A binder for this site on the Secretin/TonB short N-terminal domain-containing protein from Myxococcota faces a mixed chemical problem. The target's strands offer backbone groups and nonpolar side chains, while the neighbouring helix and loops carry both arginines and aspartates. Covering such a surface means displacing water without leaving charged or polar groups short of partners.

The target sequence is: MRPLLAMLFAAMIATVAHGEPRDEPRRDLCAQGVRHHGAAIDLDVKGADLQDVFRLIADTARVNLVVPDDVTGKVTLHLRRVAWDAVACAVARLHHLAITVDGNILVVTREPASPGRK

The starting design, a minibinder of 68 residues, is: SMLKEAIVRLFRRNPNVERIKVFVLKENVDSPEEFIRAIEKEVPVEGTYKNDPDSPLYEFTFKRKKKQ

In silico complex, binder last:
Amino acid sequence: MRPLLAMLFAAMIATVAHGEPRDEPRRDLCAQGVRHHGAAIDLDVKGADLQDVFRLIADTARVNLVVPDDVTGKVTLHLRRVAWDAVACAVARLHHLAITVDGNILVVTREPASPGRK
Amino acid sequence: SMLKEAIVRLFRRNPNVERIKVFVLKENVDSPEEFIRAIEKEVPVEGTYKNDPDSPLYEFTFKRKKKQ
């Protein structure tokens, strides 16, 4: 049973969310035209699980990262002295992922039905 | 707070996601147990964490509770 929850969520928001209307500014780290200024890292992985690659990026760059389990795949990369946010975006693009920035937190998601008509 | 809200929103907007891994700087979390409990209050998930002393991060795992 899936009740219609969307209308009821508006009522729930009235109780608390008015204190934090701006905690939802989500930036796509990998949008066109975004410049990447993260500290440079080295990454040398062959056939690694995508989850492990994101863990390695987070550990090396010292960033907070959220990765759901539908983020799956294999990664082979040999990169030297590349901005960690550019590395994350290269990986995300290859696997049809989005990375949104919320303060000091990166959230990885599978892209929904892609914007655009293809 | 922001981290909790991001995790809760992710579960609520993505019903097909069974498990989320969260890598959080240890300096950003005073009590990993309280962080887990706060999220478990908002969504029906079980939380665990790993504390690798060689890593600057906690590794949290949140998994949906199974219902039959």

All structures and binding outcomes here are computed predictions, and none comes from an experiment. Each round makes one edit to the binder and compares the result with the parent sequence, the best design up to that point.

Round 1 makes N28D in a binder loop, where Asn28 only grazes the target's Asn64 and Asn104. Does predicted binding go up, go down or stay flat?

Up. Asp28 forms a hydrogen bond with the target's Asn64, although the binder's Leu10 loses its packing against the target's Pro68. A carboxylate is a stronger hydrogen bond acceptor than an amide, which may explain the gain. N28D is carried forward.

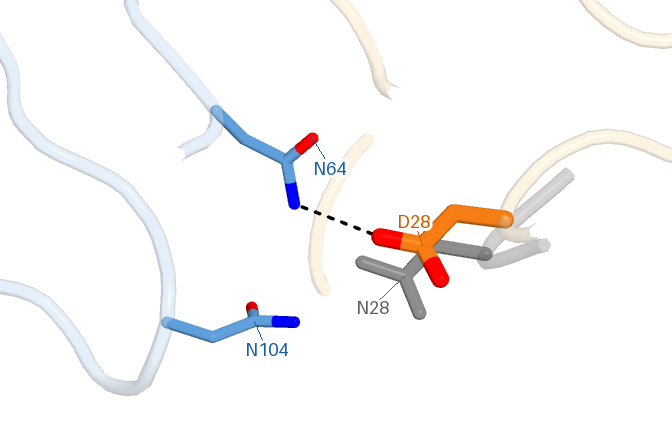
N28D is shown with the old side chain in gray, the new one in orange, and the target's Asn64 and Asn104 in blue. Here and below, any dashes link polar atoms that lie close in one sampled model; the description keeps to bonds found in a majority of the models.

Round 2 makes P56K at a loop proline that rests against the target's Asp59 and Arg62. Is this variant predicted to be a stronger binder?

No, it is predicted to bind about as well. Lys56 makes a backbone hydrogen bond with Asp59 and still lies against Arg62, while the binder's Leu25 gains contact with the target's Val63. Placing a positive charge near Arg62 may cancel those gains. The parent sequence stays.

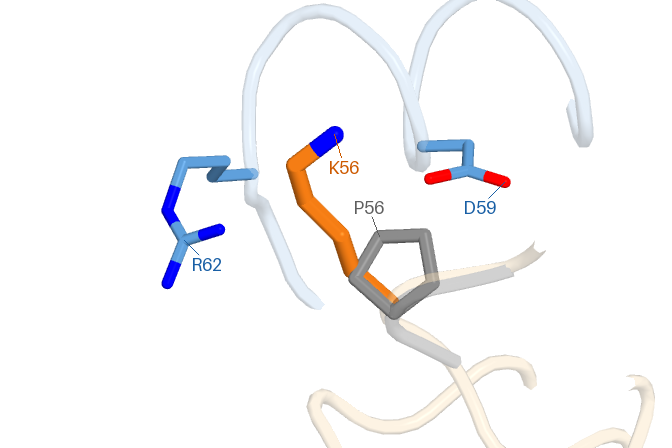
P56K is shown with the target's Asp59 and Arg62.

Round 3 makes E27Y. In the parent sequence, the loop residue Glu27 forms a salt bridge with the target's Arg62. Is the edit tolerated without loss of predicted affinity?

No, modelled affinity falls sharply. Tyr27 finds no lasting partner on the target. Losing the charge pair probably matters in this parent sequence, though the bulky ring could also suit the loop poorly. Glu27 is kept.

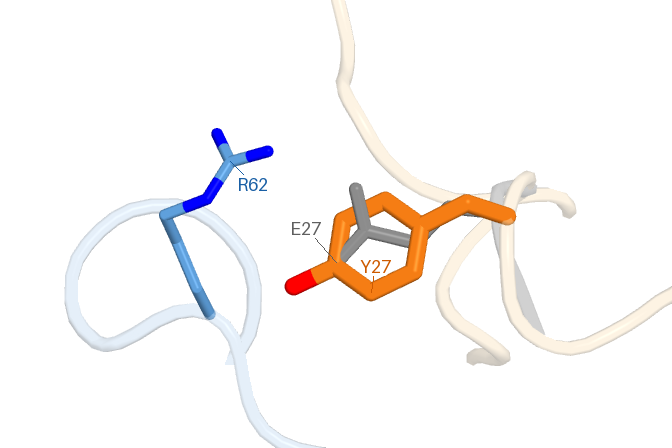
E27Y is shown with the target's Arg62.

Round 4 makes F23G in the binder's first strand. Phe23 lies against the target's Arg55, Leu65 and Val67, and its backbone hydrogen bonds to that of Leu65. Would the variant be expected to outcompete the parent sequence for the target?

No, it is predicted to lose by a wide margin. No reliable bound arrangement emerges, so there are no new contacts to interpret. Glycine removes the whole ring and makes a strand more flexible, and either effect could undermine the interface. The edit is dropped.

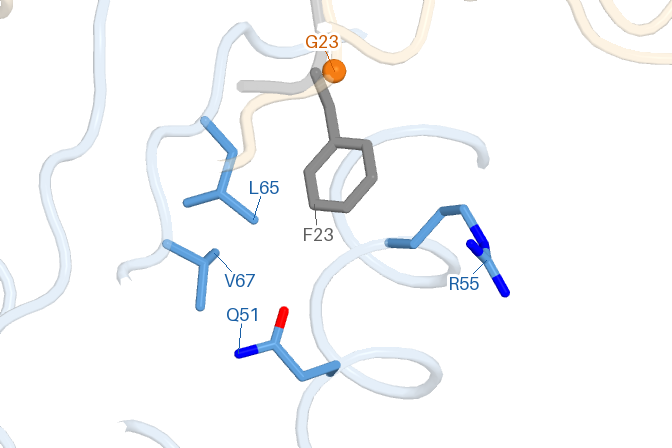
F23G is laid onto the earlier design's pose, with the target's Gln51, Arg55, Leu65 and Val67.

Round 5 makes V22I, also in the first strand, where Val22 packs against the target's Val66. Is the effect on computed binding up, down or flat?

Down. Ile22 still meets Val66, and the binder's Met2 gains contact with the target's Gly103, so the contacts do not explain the loss. One possibility is that the extra carbon crowds a spot that valine already fills. Val22 stays.

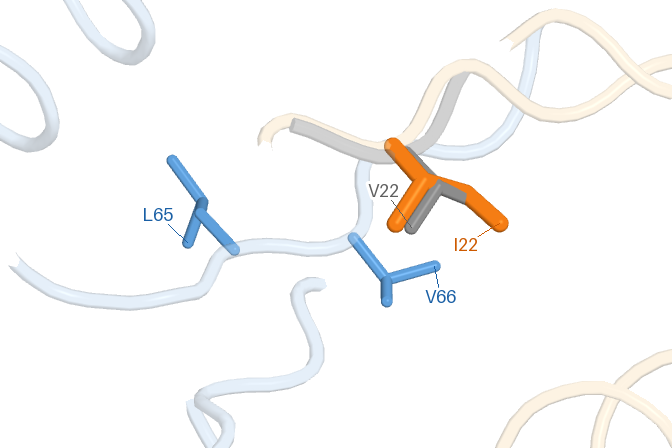
V22I is shown with the target's Leu65 and Val66.

Round 6 makes F23D, replacing the strand residue whose ring touches the target's Arg55, Leu65 and Val67. Does the prediction make this a stronger binder?

No, it predicts a much weaker one, and the variant cannot be placed on the target with confidence. Aspartate might seem a natural partner for Arg55, but it is short and charged, and probably cannot stand in for a ring against leucine and valine. The parent sequence is unchanged.

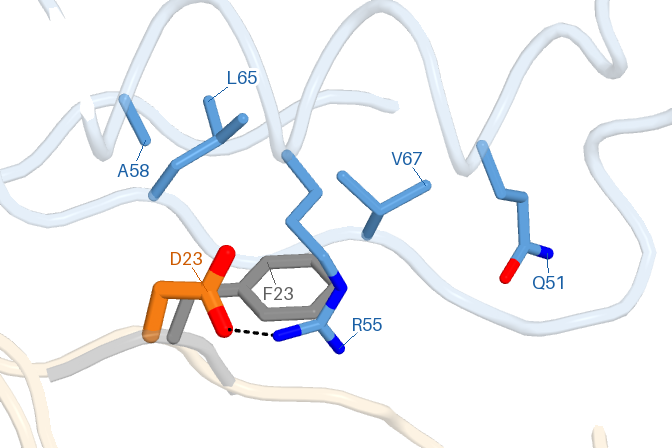
F23D is shown with the target's Gln51, Arg55, Ala58, Leu65 and Val67.

Round 7 makes R13D in the binder's first helix, where Arg13 sits near another positive residue, the target's Arg26. Does predicted affinity survive the edit?

Yes, it is essentially unchanged. Asp13 has no persistent contact with the target, and the binder's Leu10 regains its packing on the target's Pro68. The repulsion may have cost little, perhaps because water screens it, and no salt bridge takes its place. The edit is not carried forward.

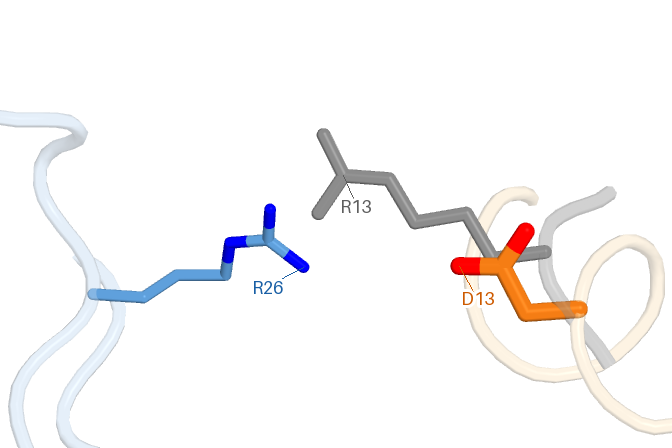
R13D is shown with the target's Arg26.

Round 8 makes F23H, exchanging the phenyl ring that meets the target's Arg55, Leu65 and Val67 for an imidazole. Would this variant beat the parent sequence in a modelled competition?

No, it would be expected to lose heavily. His23 keeps the contact with Arg55 and the backbone hydrogen bond with Leu65, but no longer packs against Leu65 or Val67. This suggests that a smaller, more polar ring covers the nonpolar patch poorly. Phe23 remains.

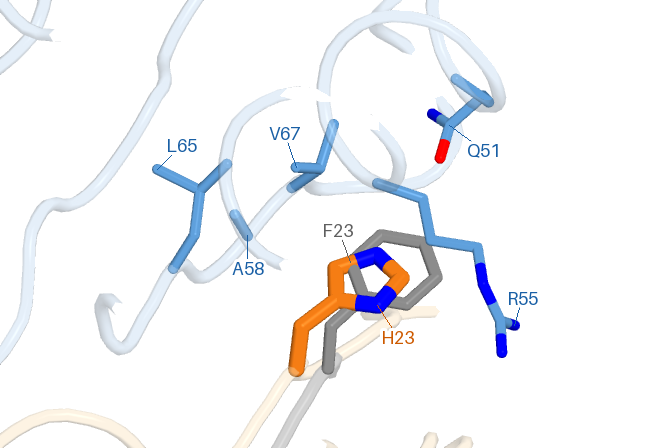
F23H is shown with the target's Gln51, Arg55, Ala58, Leu65 and Val67.

Round 9 makes V24A in the first strand, where Val24 only brushes the target's Asn64. Up, down or flat: what happens to predicted binding?

Up. Ala24 has just as little contact with Asn64, but packing appears elsewhere: the binder's Ile7, Leu10 and Leu25 meet the target's Val66, Pro68 and Val63, respectively. The benefit is probably indirect, with the smaller side chain letting the binder settle more closely. V24A joins N28D in the parent sequence.

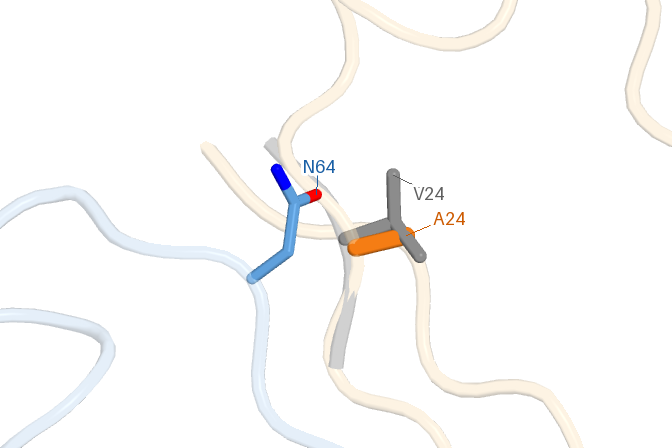
V24A is shown with the target's Asn64.

Round 10 makes V17I in the loop before the first strand, where Val17 leans on the target's Pro68. Is the variant expected to bind more strongly?

No, its predicted binding is about the same. Ile17 touches the same proline and adds no new partner, so the extra carbon seems to have room but little to do. Val17 is retained.

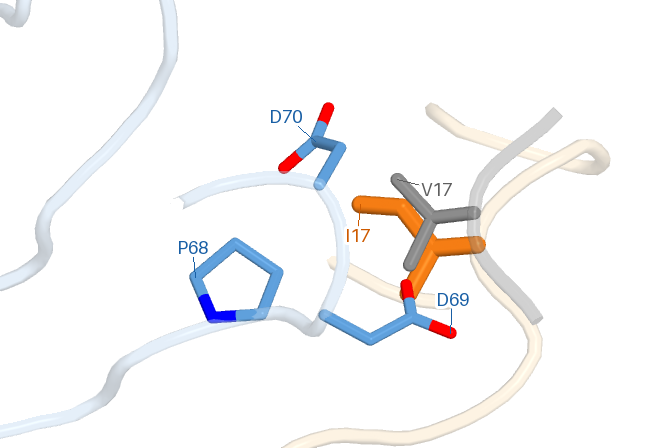
V17I is shown with the target's Pro68, Asp69 and Asp70.

Round 11 makes I7V in the first helix, where Ile7 now packs against the target's Val66. Is the edit tolerated with no loss of computed affinity?

Yes, computed affinity holds about level. Val7 still reaches Val66, which suggests that either branched side chain can supply this contact. With nothing gained, the parent sequence keeps Ile7.

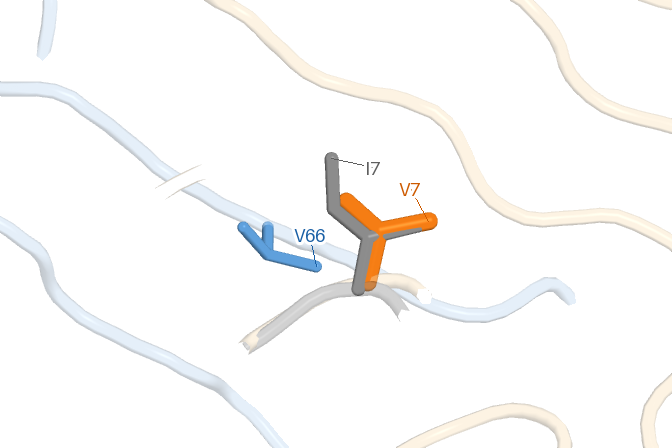
I7V is shown with the target's Val66.

Round 12 makes L3T in the loop at the binder's N terminus, where Leu3 lies against the target's Asn64 and Ile105. Would the variant be predicted to outcompete the parent sequence?

Yes, plausibly it would. Thr3 hardly reaches Ile105, but the binder's Met2 takes over the packing on both Asn64 and Ile105. The binder's Phe23 also gains contact with the target's Ala58, while its Glu59 loses a salt bridge with the target's Arg55. The smaller residue may allow a repacking worth more than that charge pair. L3T is carried forward.

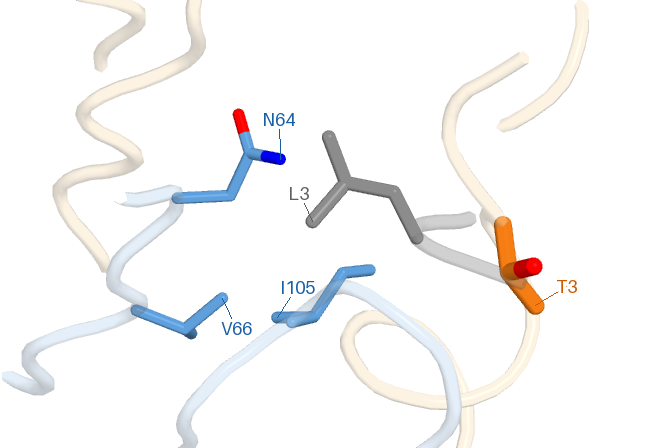
L3T is shown with the target's Asn64, Val66 and Ile105.

Round 13 makes I20E in the first strand, where Ile20 rests on the target's Pro68. Does modelled binding move up, move down or stay flat?

Down, and steeply. Glu20 lies against the target's Val66 instead of Pro68, and the binder's Ile7 loses its own contact with Val66. The binder's Met2 shifts from the target's Asn64 and Ile105 to Gly103. New salt bridges from the binder's Arg19 and Lys21 to the target's Asp69 do not compensate. The likely cost is a carboxylate stripped of water among nonpolar side chains. Ile20 stays.

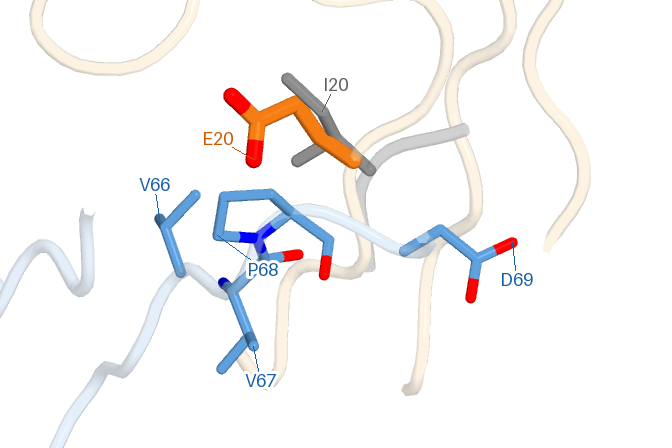
I20E is shown with the target's Val66, Val67, Pro68 and Asp69.

Round 14 makes F23Q. In the current parent sequence, this strand phenylalanine touches the target's Arg55, Ala58 and Val67 and pairs with the backbone of Leu65. Is the variant a stronger binder in the prediction?

No, it is predicted to be far weaker, and its position on the target is too uncertain to read. Glutamine has length, but its flexible chain and polar tip presumably cannot replace a broad hydrophobic face. The edit is set aside.

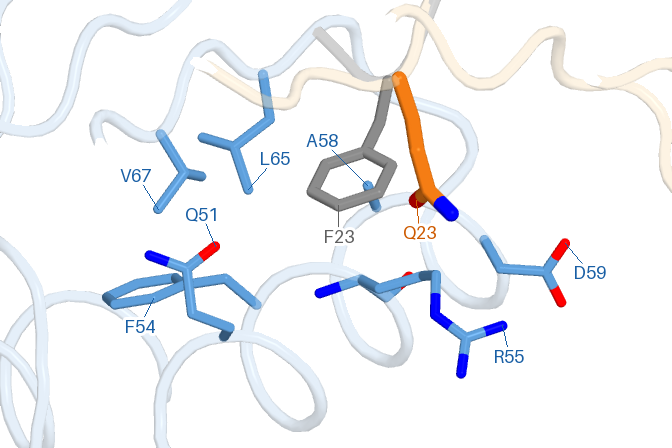
F23Q is laid onto the earlier design's pose, with target residues including Arg55, Ala58, Leu65 and Val67.

Round 15 makes R19F in the first strand. Arg19 packs against the target's Asp69 and hydrogen bonds with it, in part backbone to backbone. Can the edit be made without losing predicted affinity?

No, predicted affinity is lost. Phe19 preserves the packing and the backbone pairing but gives up the additional hydrogen bonding to Asp69. A positive, polar side chain probably suits this acidic loop better than a nonpolar ring does. Arg19 is kept.

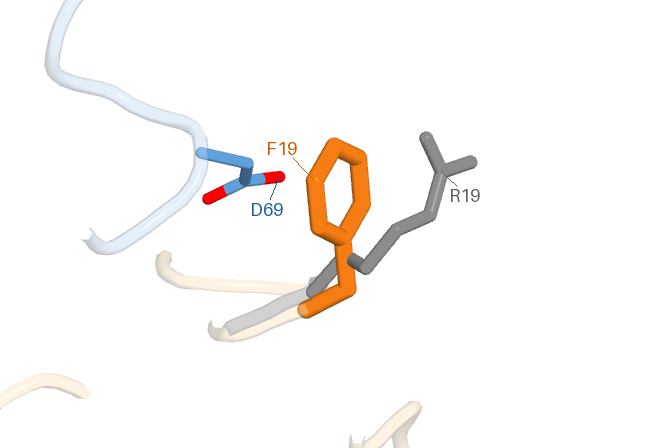
R19F is shown with the target's Asp69.

Round 16 makes E27K. In the present parent sequence, the loop residue Glu27 has no stable contact with the target. Would the variant be expected to win a competition with the parent sequence?

Plausibly not, as the two look evenly matched in the prediction. Lys27 also has no regular partner. With the earlier salt bridge to the target's Arg62 already absent, reversing the charge apparently has little to disrupt. The edit is not adopted.

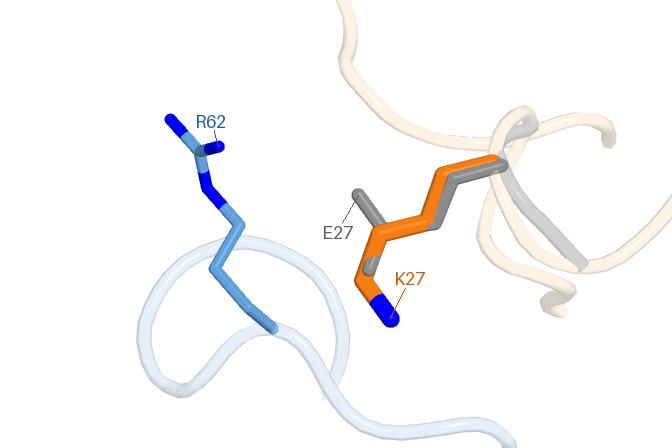
E27K is shown with the target's Arg62.

Round 17 makes E27R at the same unengaged loop glutamate. Is predicted binding up, down or flat?

Flat. Arg27 brings its positive charge near the target's Arg62 with no evident penalty, perhaps because both remain well hydrated. The large loss with tyrosine came in a parent sequence that had the salt bridge, so the importance of this position may depend on the rest of the design. Glu27 stays.

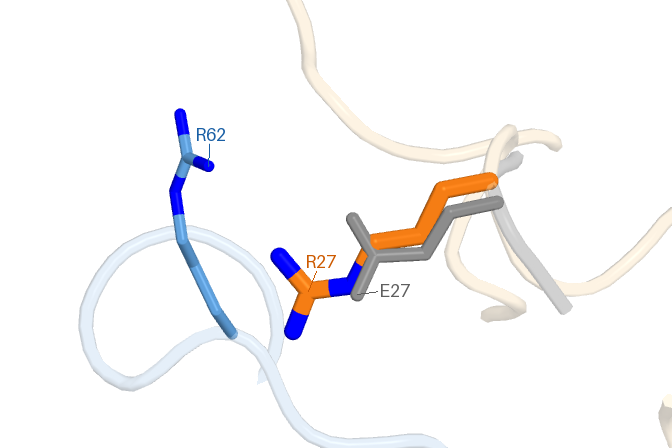
E27R is shown with the target's Arg62.

Round 18 makes F23H in a parent sequence that now includes V24A and L3T. Here the ring of Phe23 meets the target's Arg55, Ala58 and Val67. Is this variant computed to be a stronger binder?

No, it is computed to be much weaker. His23 packs against the target's Arg55 and Leu65 and keeps the backbone hydrogen bond, but misses Ala58 and Val67. Histidine loses Val67 in both backgrounds, which supports the inference that nonpolar coverage there matters. Phe23 is retained.

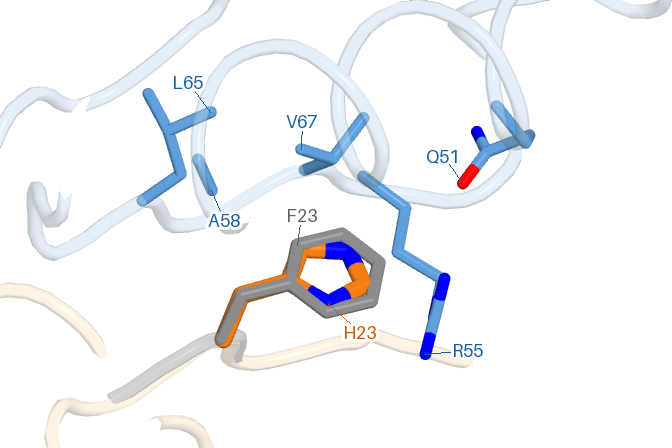
F23H is shown in this background with the target's Gln51, Arg55, Ala58, Leu65 and Val67.

The best design overall is L3T+V24A+N28D, which has a confidently modelled interface and is predicted to bind far better than the start. Its sequence is: SMTKEAIVRLFRRNPNVERIKVFALKEDVDSPEEFIRAIEKEVPVEGTYKNDPDSPLYEFTFKRKKKQ

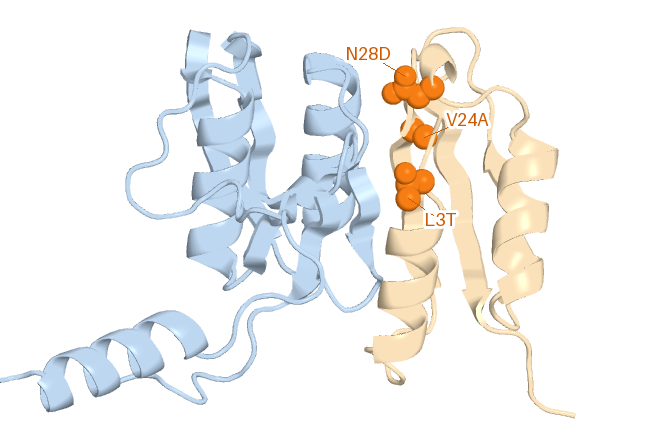
The whole final complex is shown with the target in pale blue, the binder in pale orange, and the side chains changed by L3T+V24A+N28D as orange spheres.

The predictions favor a binder that lays a strand alongside the target's, with the backbones of binder residues Arg19, Lys21 and Phe23 paired to the target's Asp69, Val67 and Leu65. Along that strand, position 23 calls for a large nonpolar ring against the target's Arg55, Ala58 and Val67. Position 20 favors a hydrophobic side chain on the target's Pro68, position 22 favors valine over isoleucine on the target's Val66, and position 19 favors arginine over phenylalanine beside Asp69.

Around this core, the predictions favor the smaller threonine and alanine at binder positions 3 and 24, apparently because they let other residues pack, and an aspartate at 28 to hydrogen bond with the target's Asn64. Either valine or isoleucine serves at binder positions 7 and 17, while charge reversals at 13 and 27 and a lysine at 56 make little predicted difference. The changes to avoid most are glycine or a polar residue at 23, a negative charge at 20, and tyrosine at 27 where the glutamate pairs with the target's Arg62.